Engineer: The target is the cytotoxic translational repressor of a toxin-antitoxin stability system from Candidatus Desulfovibrio trichonymphae: MWTVKIHKKVKKTLKAPPVPVQKAVELLTFELRAGGPVAGTWPNYGKLGDNKHHCHLKKGKPAYVAVWLEVKKETQTIEVTYVGTHGKAPY

The starting nanobody is: DVQLQESGGGLVQAGGSLRLSCAASGSSLNFLAMGWWRQAPGKEREFVARIDSDGDTALADSVKGRFTISIDSAENTLALQMNRLKPEDTAVYYCFAFGSKPYWGQGTQVTVSS

Predicted complex (target, then binder):
């Protein structure tokens, strides 16, 4: 089982997306806890670097994405650093 | 609270088929998603399939084209149809449901002989 932390700036904005996107975030974080940082069954999943991952949260427009970091492999820790629209994503 | 009970596991020859079922019972059966994970001996638990409340499905690449996930919302029963089974599909299969928190079944053994 992995530890998943949500960066505090993300926590402050988790209610802003549409409810289906909010539900997708909850499901994604559950799956990351259970299976680790590779979420290949999520839309457009990919690695953005050594320890950085992303996926789309729902099909459709505007596209919402999540970005997370594998913080420490030996402690199995993930931090979600972004949830928001694709256009404002930090990548 | 919620209880999940798997059924349909067993021994099958490679190329064969099995259908797993998972019955959900209890209070508050309004799930965001239901699905299946599996764990082979000495390995980490891995994702198999999910179906969400909108009816969207996802399957692991290793089972796409062979497995189908479906749900009977009237009976809160989840199914996994497993076709063209391979020895590497041998594992304990766990039903899960994600509502206010995650719920796990006890697991059902699937063994695929060559």
């Amino acid at each position: 089982m992995w530890t998943v932390k949500i960066h505090k700036k993300v926590k402050k904005t988790l209610k802003a997306p549409p409810v289906p996107v909010q539900k997708a975030v909850e499901l994604l974080t559950f799956e990351l806890r259970a299976g680790g940082p590779v979420a290949g069954t999520w839309p457009n999943y990919g690695k953005l670097g050594d320890n950085k991952h992303h996926c789309h949260l729902k099909k459709g427009k505007p596209a919402y994405v999540a970005v997370w970091l594998e913080v420490k492999k030996e402690t199995q820790t993930i931090e979600v650093t972004y949830v928001g629209t694709h256009g404002k994503a930090p990548y | 609270d919620v209880q999940l009970q798997e059924s349909g596991g067993g021994l099958v020859q490679a190329g064969g088929s099995l259908r797993l079922s998972c019955a959900a019972s209890g209070s508050s059966l309004n799930f965001l998603a239901m699905g299946w994970w599996r764990q082979a001996p000495g390995k980490e638990r891995e994702f198999v399939a999910r179906i969400d409340s909108d009816g969207d499905t996802a399957l692991a690449d290793s089972v796409k084209g062979r497995f189908t996930i479906s749900i009977d919302s009237a009976e809160n029963t989840l199914a996994l149809q497993m076709n063209r089974l391979k020895p590497e599909d041998t594992a304990v299969y766990y039903c899960f449901a994600f509502g206010s928190k995650p719920y796990w079944g006890q697991g059902t053994q699937v063994t695929v002989s060559s």

Where do they meet?

Analyst: The target presents a helical stretch carrying Lys23, Glu26, Leu27, Phe30, Glu31, Ala34 and Gly35, with Thr41, Trp42 and Lys58 in loops. The nanobody meets it with all three CDRs and framework residues Trp37, Phe47 and Trp104. Numbering is sequential along each chain, not by an antibody scheme. Every structure and effect here is a computed prediction, with no binding measurements behind it.

Engineer: Take the starting nanobody as the working design. What does a variant with Leu32Lys and Arg50Asn do?

Analyst: Leu32 in CDR1 rests against target Lys23. Arg50 in CDR2 packs against target Glu31 and Trp42 and forms a salt bridge with Glu31. Predicted affinity decreases sharply, and no reliable complex emerges. Losing a charge pair and putting lysine beside lysine could both contribute.

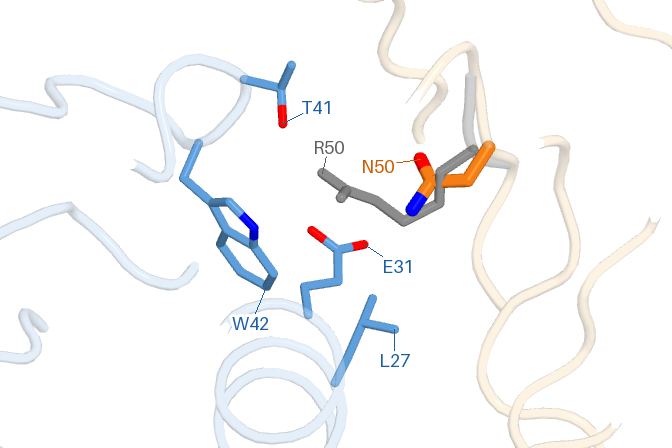
Arg50Asn overlaid on the earlier pose near Glu31 and Trp42, with the old side chain gray, the new one orange and target residues blue. Throughout, dashed lines are the polar contacts of just the one model drawn; some don't hold up in repeat predictions, and the text doesn't count them.

Engineer: What about Arg50Tyr with Phe98Ile?

Analyst: Arg50 has its Glu31 bridge, and Phe98 in CDR3 covers target Glu26, Leu27 and Phe30. Predicted binding is much weaker, and the nanobody's placement is uncertain. Tyrosine cannot replace the positive charge, though either substitution could be responsible.

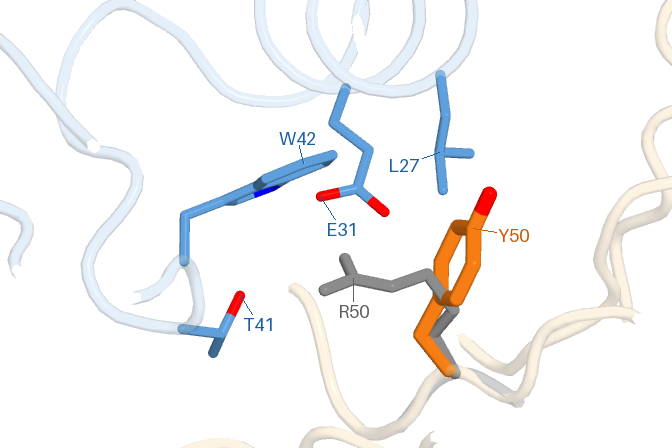
Arg50Tyr overlaid on the earlier pose, with target Leu27, Glu31, Thr41 and Trp42.

Engineer: And Phe96Trp with Phe98Met, in CDR3?

Analyst: Both phenylalanines contact target Phe30, with Phe98 also reaching Glu26 and Leu27. The pair is predicted to be harmless but brings no gain. Trp96 spans Leu27 and Phe30, while Met98 keeps only Phe30, so the larger ring may cover what its neighbor gives up. The working design stays.

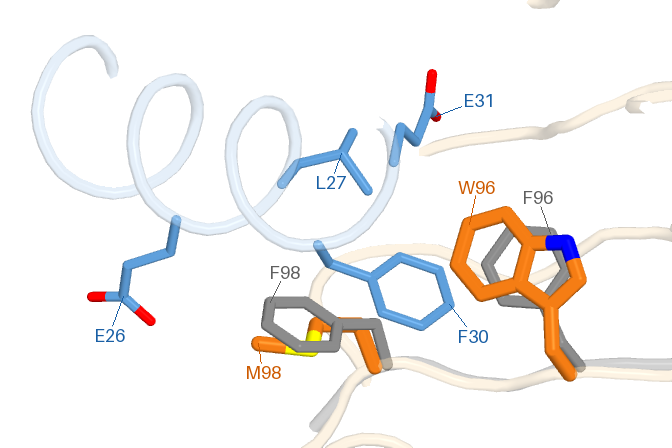
Phe96Trp and Phe98Met beside target Glu26, Leu27, Phe30 and Glu31.

Engineer: How do Asp54Glu and Ala58Thr fare in CDR2?

Analyst: Asp54 forms a salt bridge with target Lys58, and the nanobody's Ala58 grazes Thr41. Predicted affinity is essentially unchanged, and neither is kept. Glu54 has no lasting contact, but Thr58 packs against Thr41. Nanobody Glu44 also gains a hydrogen bond to target Trp2, and Trp104 reaches Ala34. These gains may offset the lost bridge.

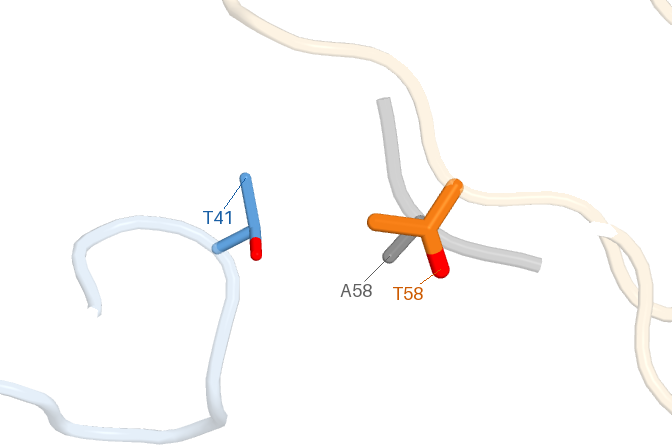
Ala58Thr next to target Thr41.

Engineer: Suppose we make Asp52Ala and Pro102Ile.

Analyst: Asp52 in CDR2 only brushes target Lys58, while Pro102 in CDR3 lies against Phe30. The combination is predicted to be harmful, with no dependable binding geometry. Removing a charge near Lys58 or a proline that constrains the loop might explain it.

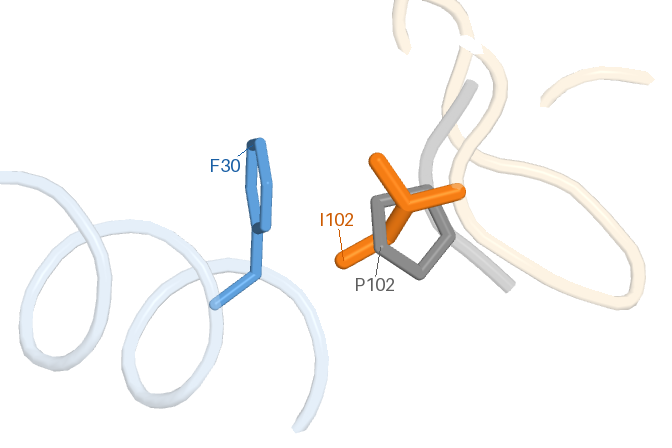
Pro102Ile next to target Phe30.

Engineer: What happens with Arg50His and Phe98Gly?

Analyst: These replace the partner of target Glu31 and the ring over Glu26, Leu27 and Phe30. Predicted affinity decreases steeply, and the complex is poorly defined. Histidine is short and mostly neutral, and glycine has no side chain, so both patches probably suffer.

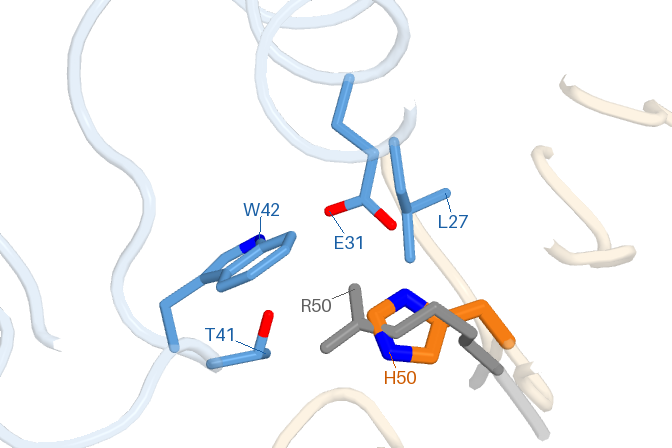
Arg50His with target Leu27, Glu31, Thr41 and Trp42.

Engineer: And Asp52Glu with Phe96Met?

Analyst: Asp52 sits at the fringe of target Lys58, and Phe96 contacts Phe30. Predicted binding is stronger, and this variant becomes the working design. Glu52 makes a salt bridge with Lys58 and packs against Leu27, while Met96 retains Phe30. The extra methylene plausibly brings the acid within reach, although methionine may share the credit.

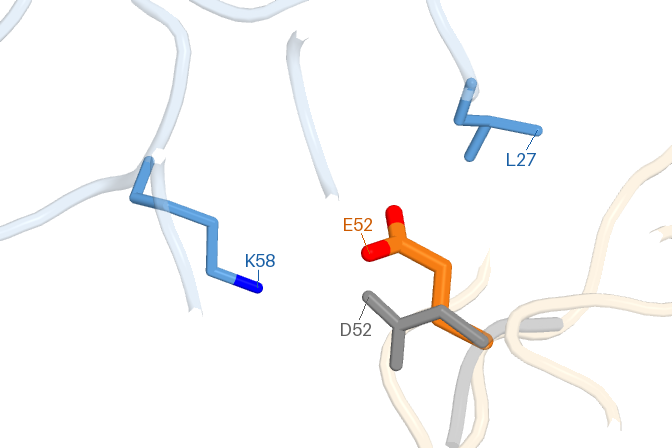
Asp52Glu with target Leu27 and Lys58.

Engineer: From there, what do Leu32Ala and Met96Tyr do?

Analyst: Leu32 contacts target Lys23, and Met96 contacts Phe30. Predicted affinity decreases. Ala32 loses steady contact, whereas Tyr96 keeps Phe30 and adds a hydrogen bond to Glu31. That bond apparently fails to pay for the lost CDR1 packing or any cost of fitting tyrosine.

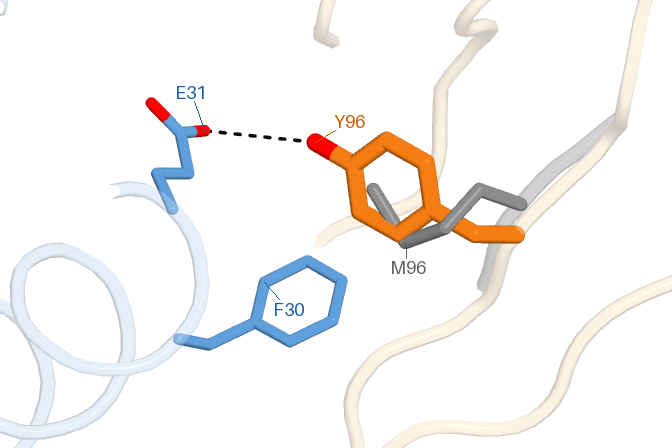
Met96Tyr with target Phe30 and Glu31.

Engineer: How about Ala33Leu with Arg50Ile?

Analyst: Ala33 in CDR1 sits against target Leu27, and Arg50 against Glu31 and Trp42. Together they are predicted to be very harmful, leaving no trustworthy pose. Isoleucine cannot pair with Glu31, and leucine may crowd Leu27, but the effects cannot be separated.

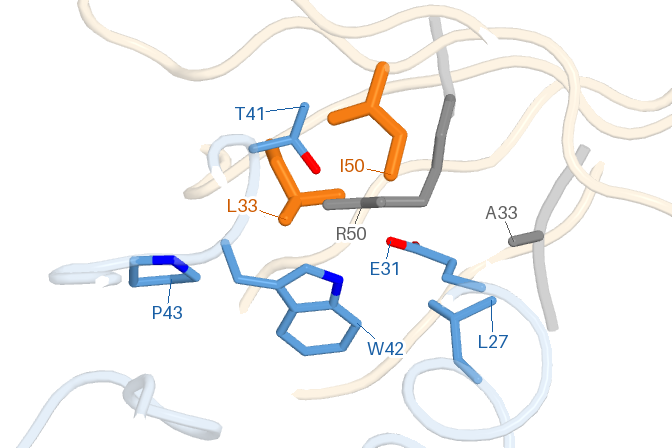
Ala33Leu and Arg50Ile among target Leu27, Glu31, Thr41, Trp42 and Pro43.

Engineer: What comes of Asp56Glu and Met96Ala?

Analyst: Asp56 in CDR2 has no consistent partner, and Met96 leans on target Phe30. Predicted binding is weaker. Glu56 gains a salt bridge with Lys59, but Ala96 scarcely reaches Phe30, and nanobody Phe47 loses Glu31. Central packing seems to matter more than this peripheral charge pair.

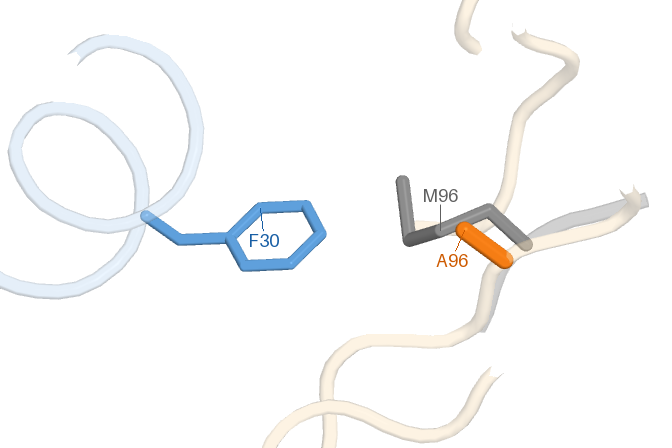
Met96Ala next to target Phe30.

Engineer: And Met96Ile with Phe98Met?

Analyst: Both residues contact target Phe30, and Phe98 also covers Glu26 and Leu27. Predicted affinity decreases. Ile96 still touches Phe30, and Met98 touches Leu27 and Phe30 but not Glu26. Branching at 96 may fit poorly, but the contacts offer no clear explanation.

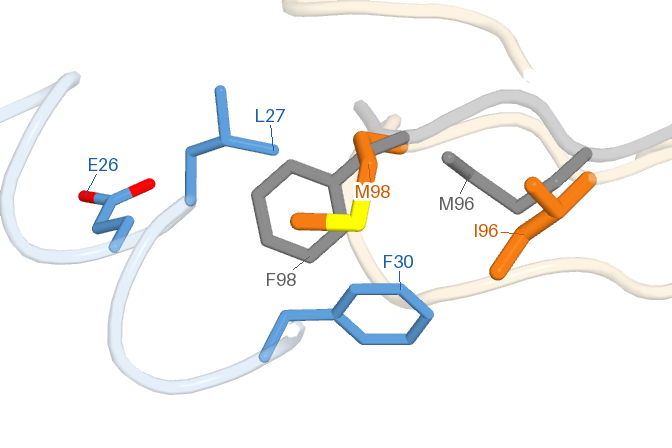
Met96Ile and Phe98Met with target Glu26, Leu27 and Phe30.

Engineer: What about Leu32Ile with Phe98Ile?

Analyst: Leu32 meets target Lys23, while Phe98 spans Glu26, Leu27 and Phe30. Predicted affinity increases, and both substitutions enter the working design. Ile32 contacts Lys23 and Glu26, Ile98 keeps Leu27 and Phe30, and nanobody Trp37 now reaches Phe30. CDR1 thus takes over Glu26, and the smaller residue at 98 may let the framework settle closer.

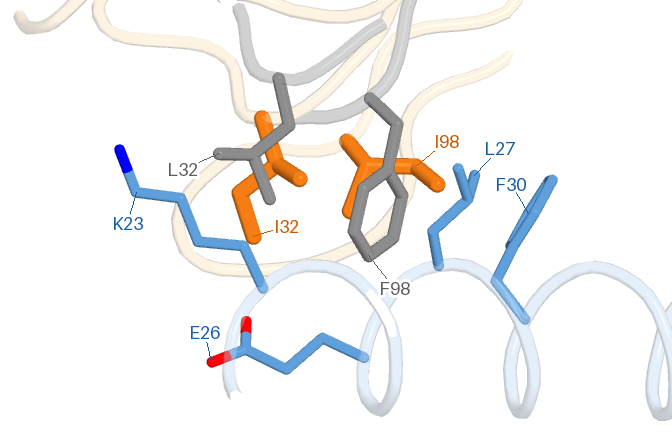
Leu32Ile and Phe98Ile with target Lys23, Glu26, Leu27 and Phe30.

Engineer: What does Ile32Lys do alone?

Analyst: Ile32 lies against target Lys23 and Glu26. The substitution is predicted to be very harmful. Lys32 forms a salt bridge with Glu26, and Arg50 gains a hydrogen bond to the Thr41 backbone, yet the Lys23 contact disappears. Repulsion from Lys23 and lost nonpolar packing probably outweigh the new bonds.

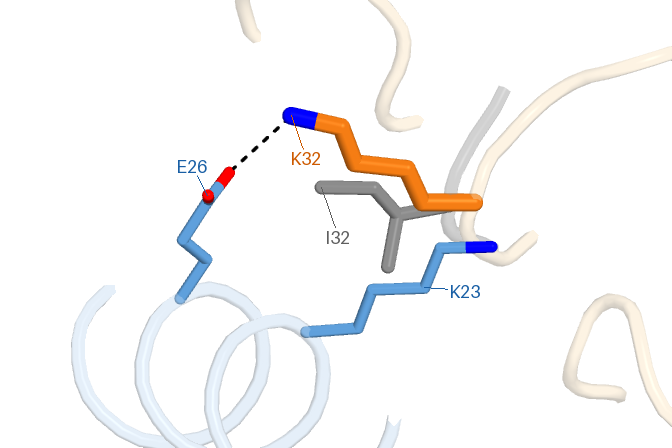
Ile32Lys with target Lys23 and Glu26.

Engineer: And Ser53Asn with Asp54Met?

Analyst: In CDR2, Ser53 skims target Lys23, and Asp54 pairs with Lys58. Predicted binding is weaker. Asn53 stays marginal, Met54 finds no stable partner, and Arg50 loses Trp42. The likely cost is a salt bridge removed without compensation.

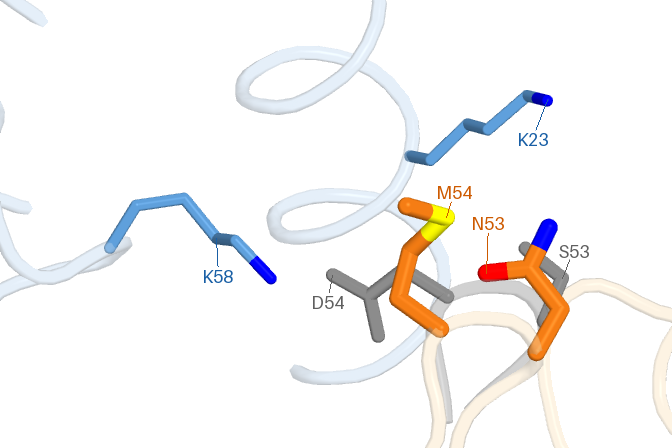
Ser53Asn and Asp54Met with target Lys23 and Lys58.

Engineer: How does Arg50Thr with Ile98Leu fare?

Analyst: Here Arg50 packs against target Leu27, Glu31 and Trp42, bridges to Glu31 and hydrogen bonds to Thr41. Ile98 contacts Leu27 and Phe30. Predicted affinity decreases greatly, and no convincing arrangement is found. Threonine is probably too short for that network, and it carries no charge.

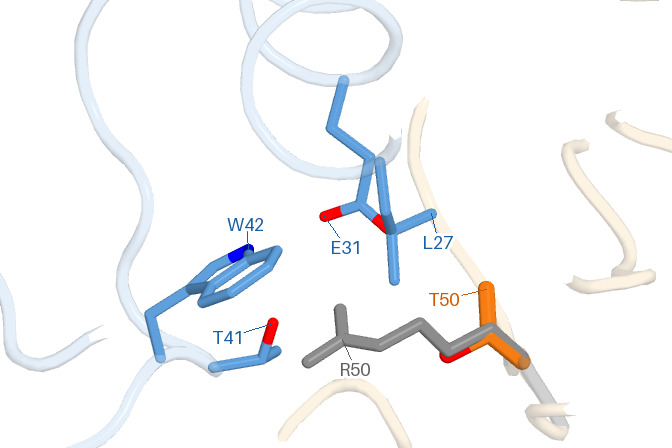
Arg50Thr overlaid on the earlier pose, with target Leu27, Glu31, Thr41 and Trp42.

Engineer: And Ile98Leu by itself?

Analyst: It replaces the same isoleucine against target Leu27 and Phe30. This is predicted to be helpful, and it joins the working design. Leu98 has the same partners, so the contacts do not explain the gain; branching farther from the backbone may fit better. The result also points to Arg50Thr as the cause of the preceding loss.

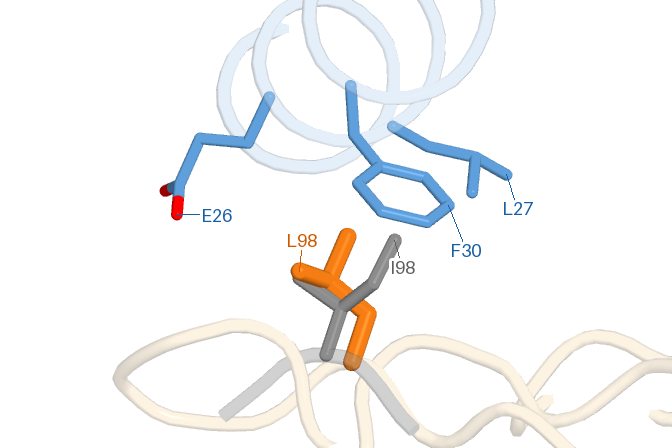
Ile98Leu with target Glu26, Leu27 and Phe30.

Engineer: What about Ile32Ala?

Analyst: Ile32 covers target Lys23 and Glu26. Predicted binding is weaker. Ala32 retains only Lys23, and although Leu98 picks up Glu26, Trp37 loses Gly35. The position seems to need more nonpolar bulk against the carbon stems of those charged side chains.

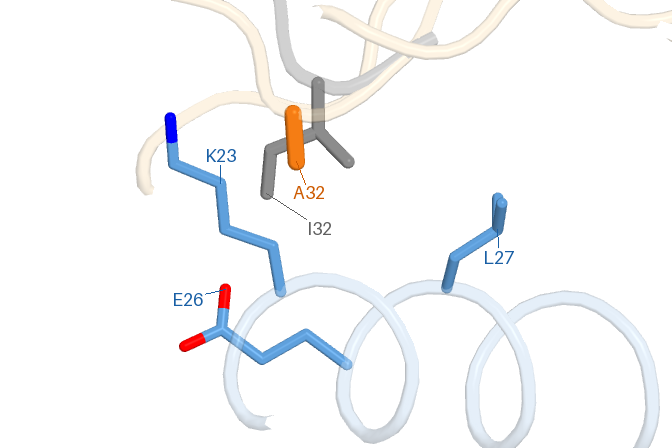
Ile32Ala with target Lys23, Glu26 and Leu27.

Engineer: What do Arg50Tyr and Leu59Ile do together?

Analyst: Arg50 engages target Glu31, Thr41 and Trp42, while Leu59 in CDR2 has only a glancing contact with Thr41. The pair is predicted to be severely harmful, and the binding mode is unresolved. Given the other substitutions at 50, losing arginine is the likelier cause.

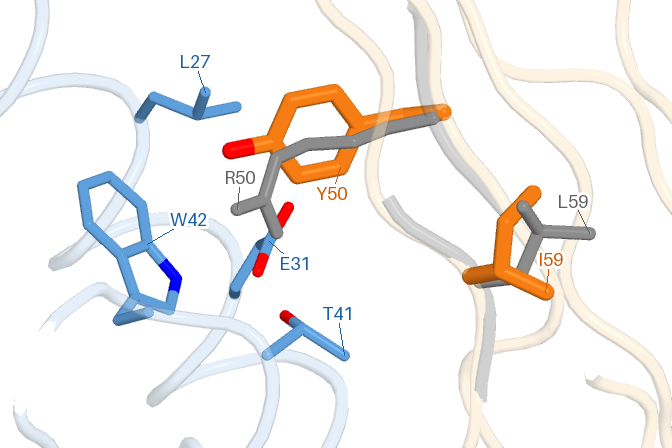
Arg50Tyr and Leu59Ile overlaid on the earlier pose, with target Leu27, Glu31, Thr41 and Trp42.

Engineer: And Asp54Asn with Ala58Leu?

Analyst: Asp54 bridges to target Lys58, and nanobody Ala58 lightly touches Thr41. Predicted affinity decreases by a wide margin. Asn54 loses the bridge, while Leu58 packs against Thr41. Trp104 gains target Met1 and Ala34, but Trp37 loses Phe30, and both Phe47 and Arg50 lose their packing against Glu31. Leucine's bulk may shift the nanobody, compounding the lost charge.

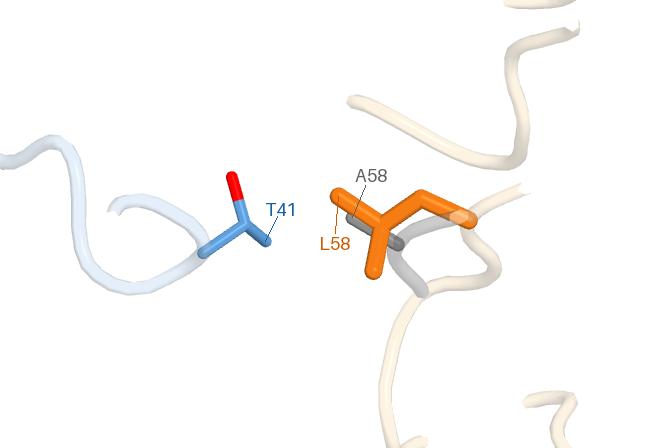
Ala58Leu next to target Thr41.

Engineer: Which design comes out best overall?

Analyst: The working design with Leu32Ile, Asp52Glu, Phe96Met and Phe98Leu. Its predicted binding is much stronger than the starting nanobody's, and its interface is modelled with confidence. The sequence is: DVQLQESGGGLVQAGGSLRLSCAASGSSLNFIAMGWWRQAPGKEREFVARIESDGDTALADSVKGRFTISIDSAENTLALQMNRLKPEDTAVYYCMALGSKPYWGQGTQVTVSS

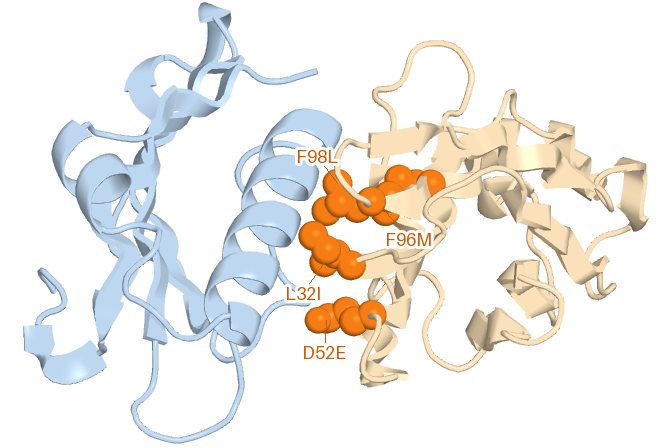
The final complex, with the target pale blue, the nanobody pale orange and side chains that differ from the start as orange spheres.

Engineer: So what does this target want from a binder?

Analyst: The predictions favor arginine at 50, pairing with target Glu31 and contacting Thr41 and Trp42. Every variant lacking it has weaker predicted binding, though each also carries another substitution.

Around target Leu27 and Phe30, they favor medium-sized hydrophobic residues, methionine at 96 and leucine at 98, supported by Ala33, Pro102 and the framework aromatics Trp37, Phe47 and Trp104. Isoleucine suits position 32, against Lys23 and Glu26. Target Lys58 is best served by glutamate at 52 with aspartate at 54, although one variant loses the bridge from 54 at no net predicted cost.

They argue against lysine or alanine at 32 and, less firmly because those substitutions come in pairs, against alanine at 96, neutral residues at 54 and leucine at 58. They also disfavor trading close packing for an extra salt bridge or hydrogen bond.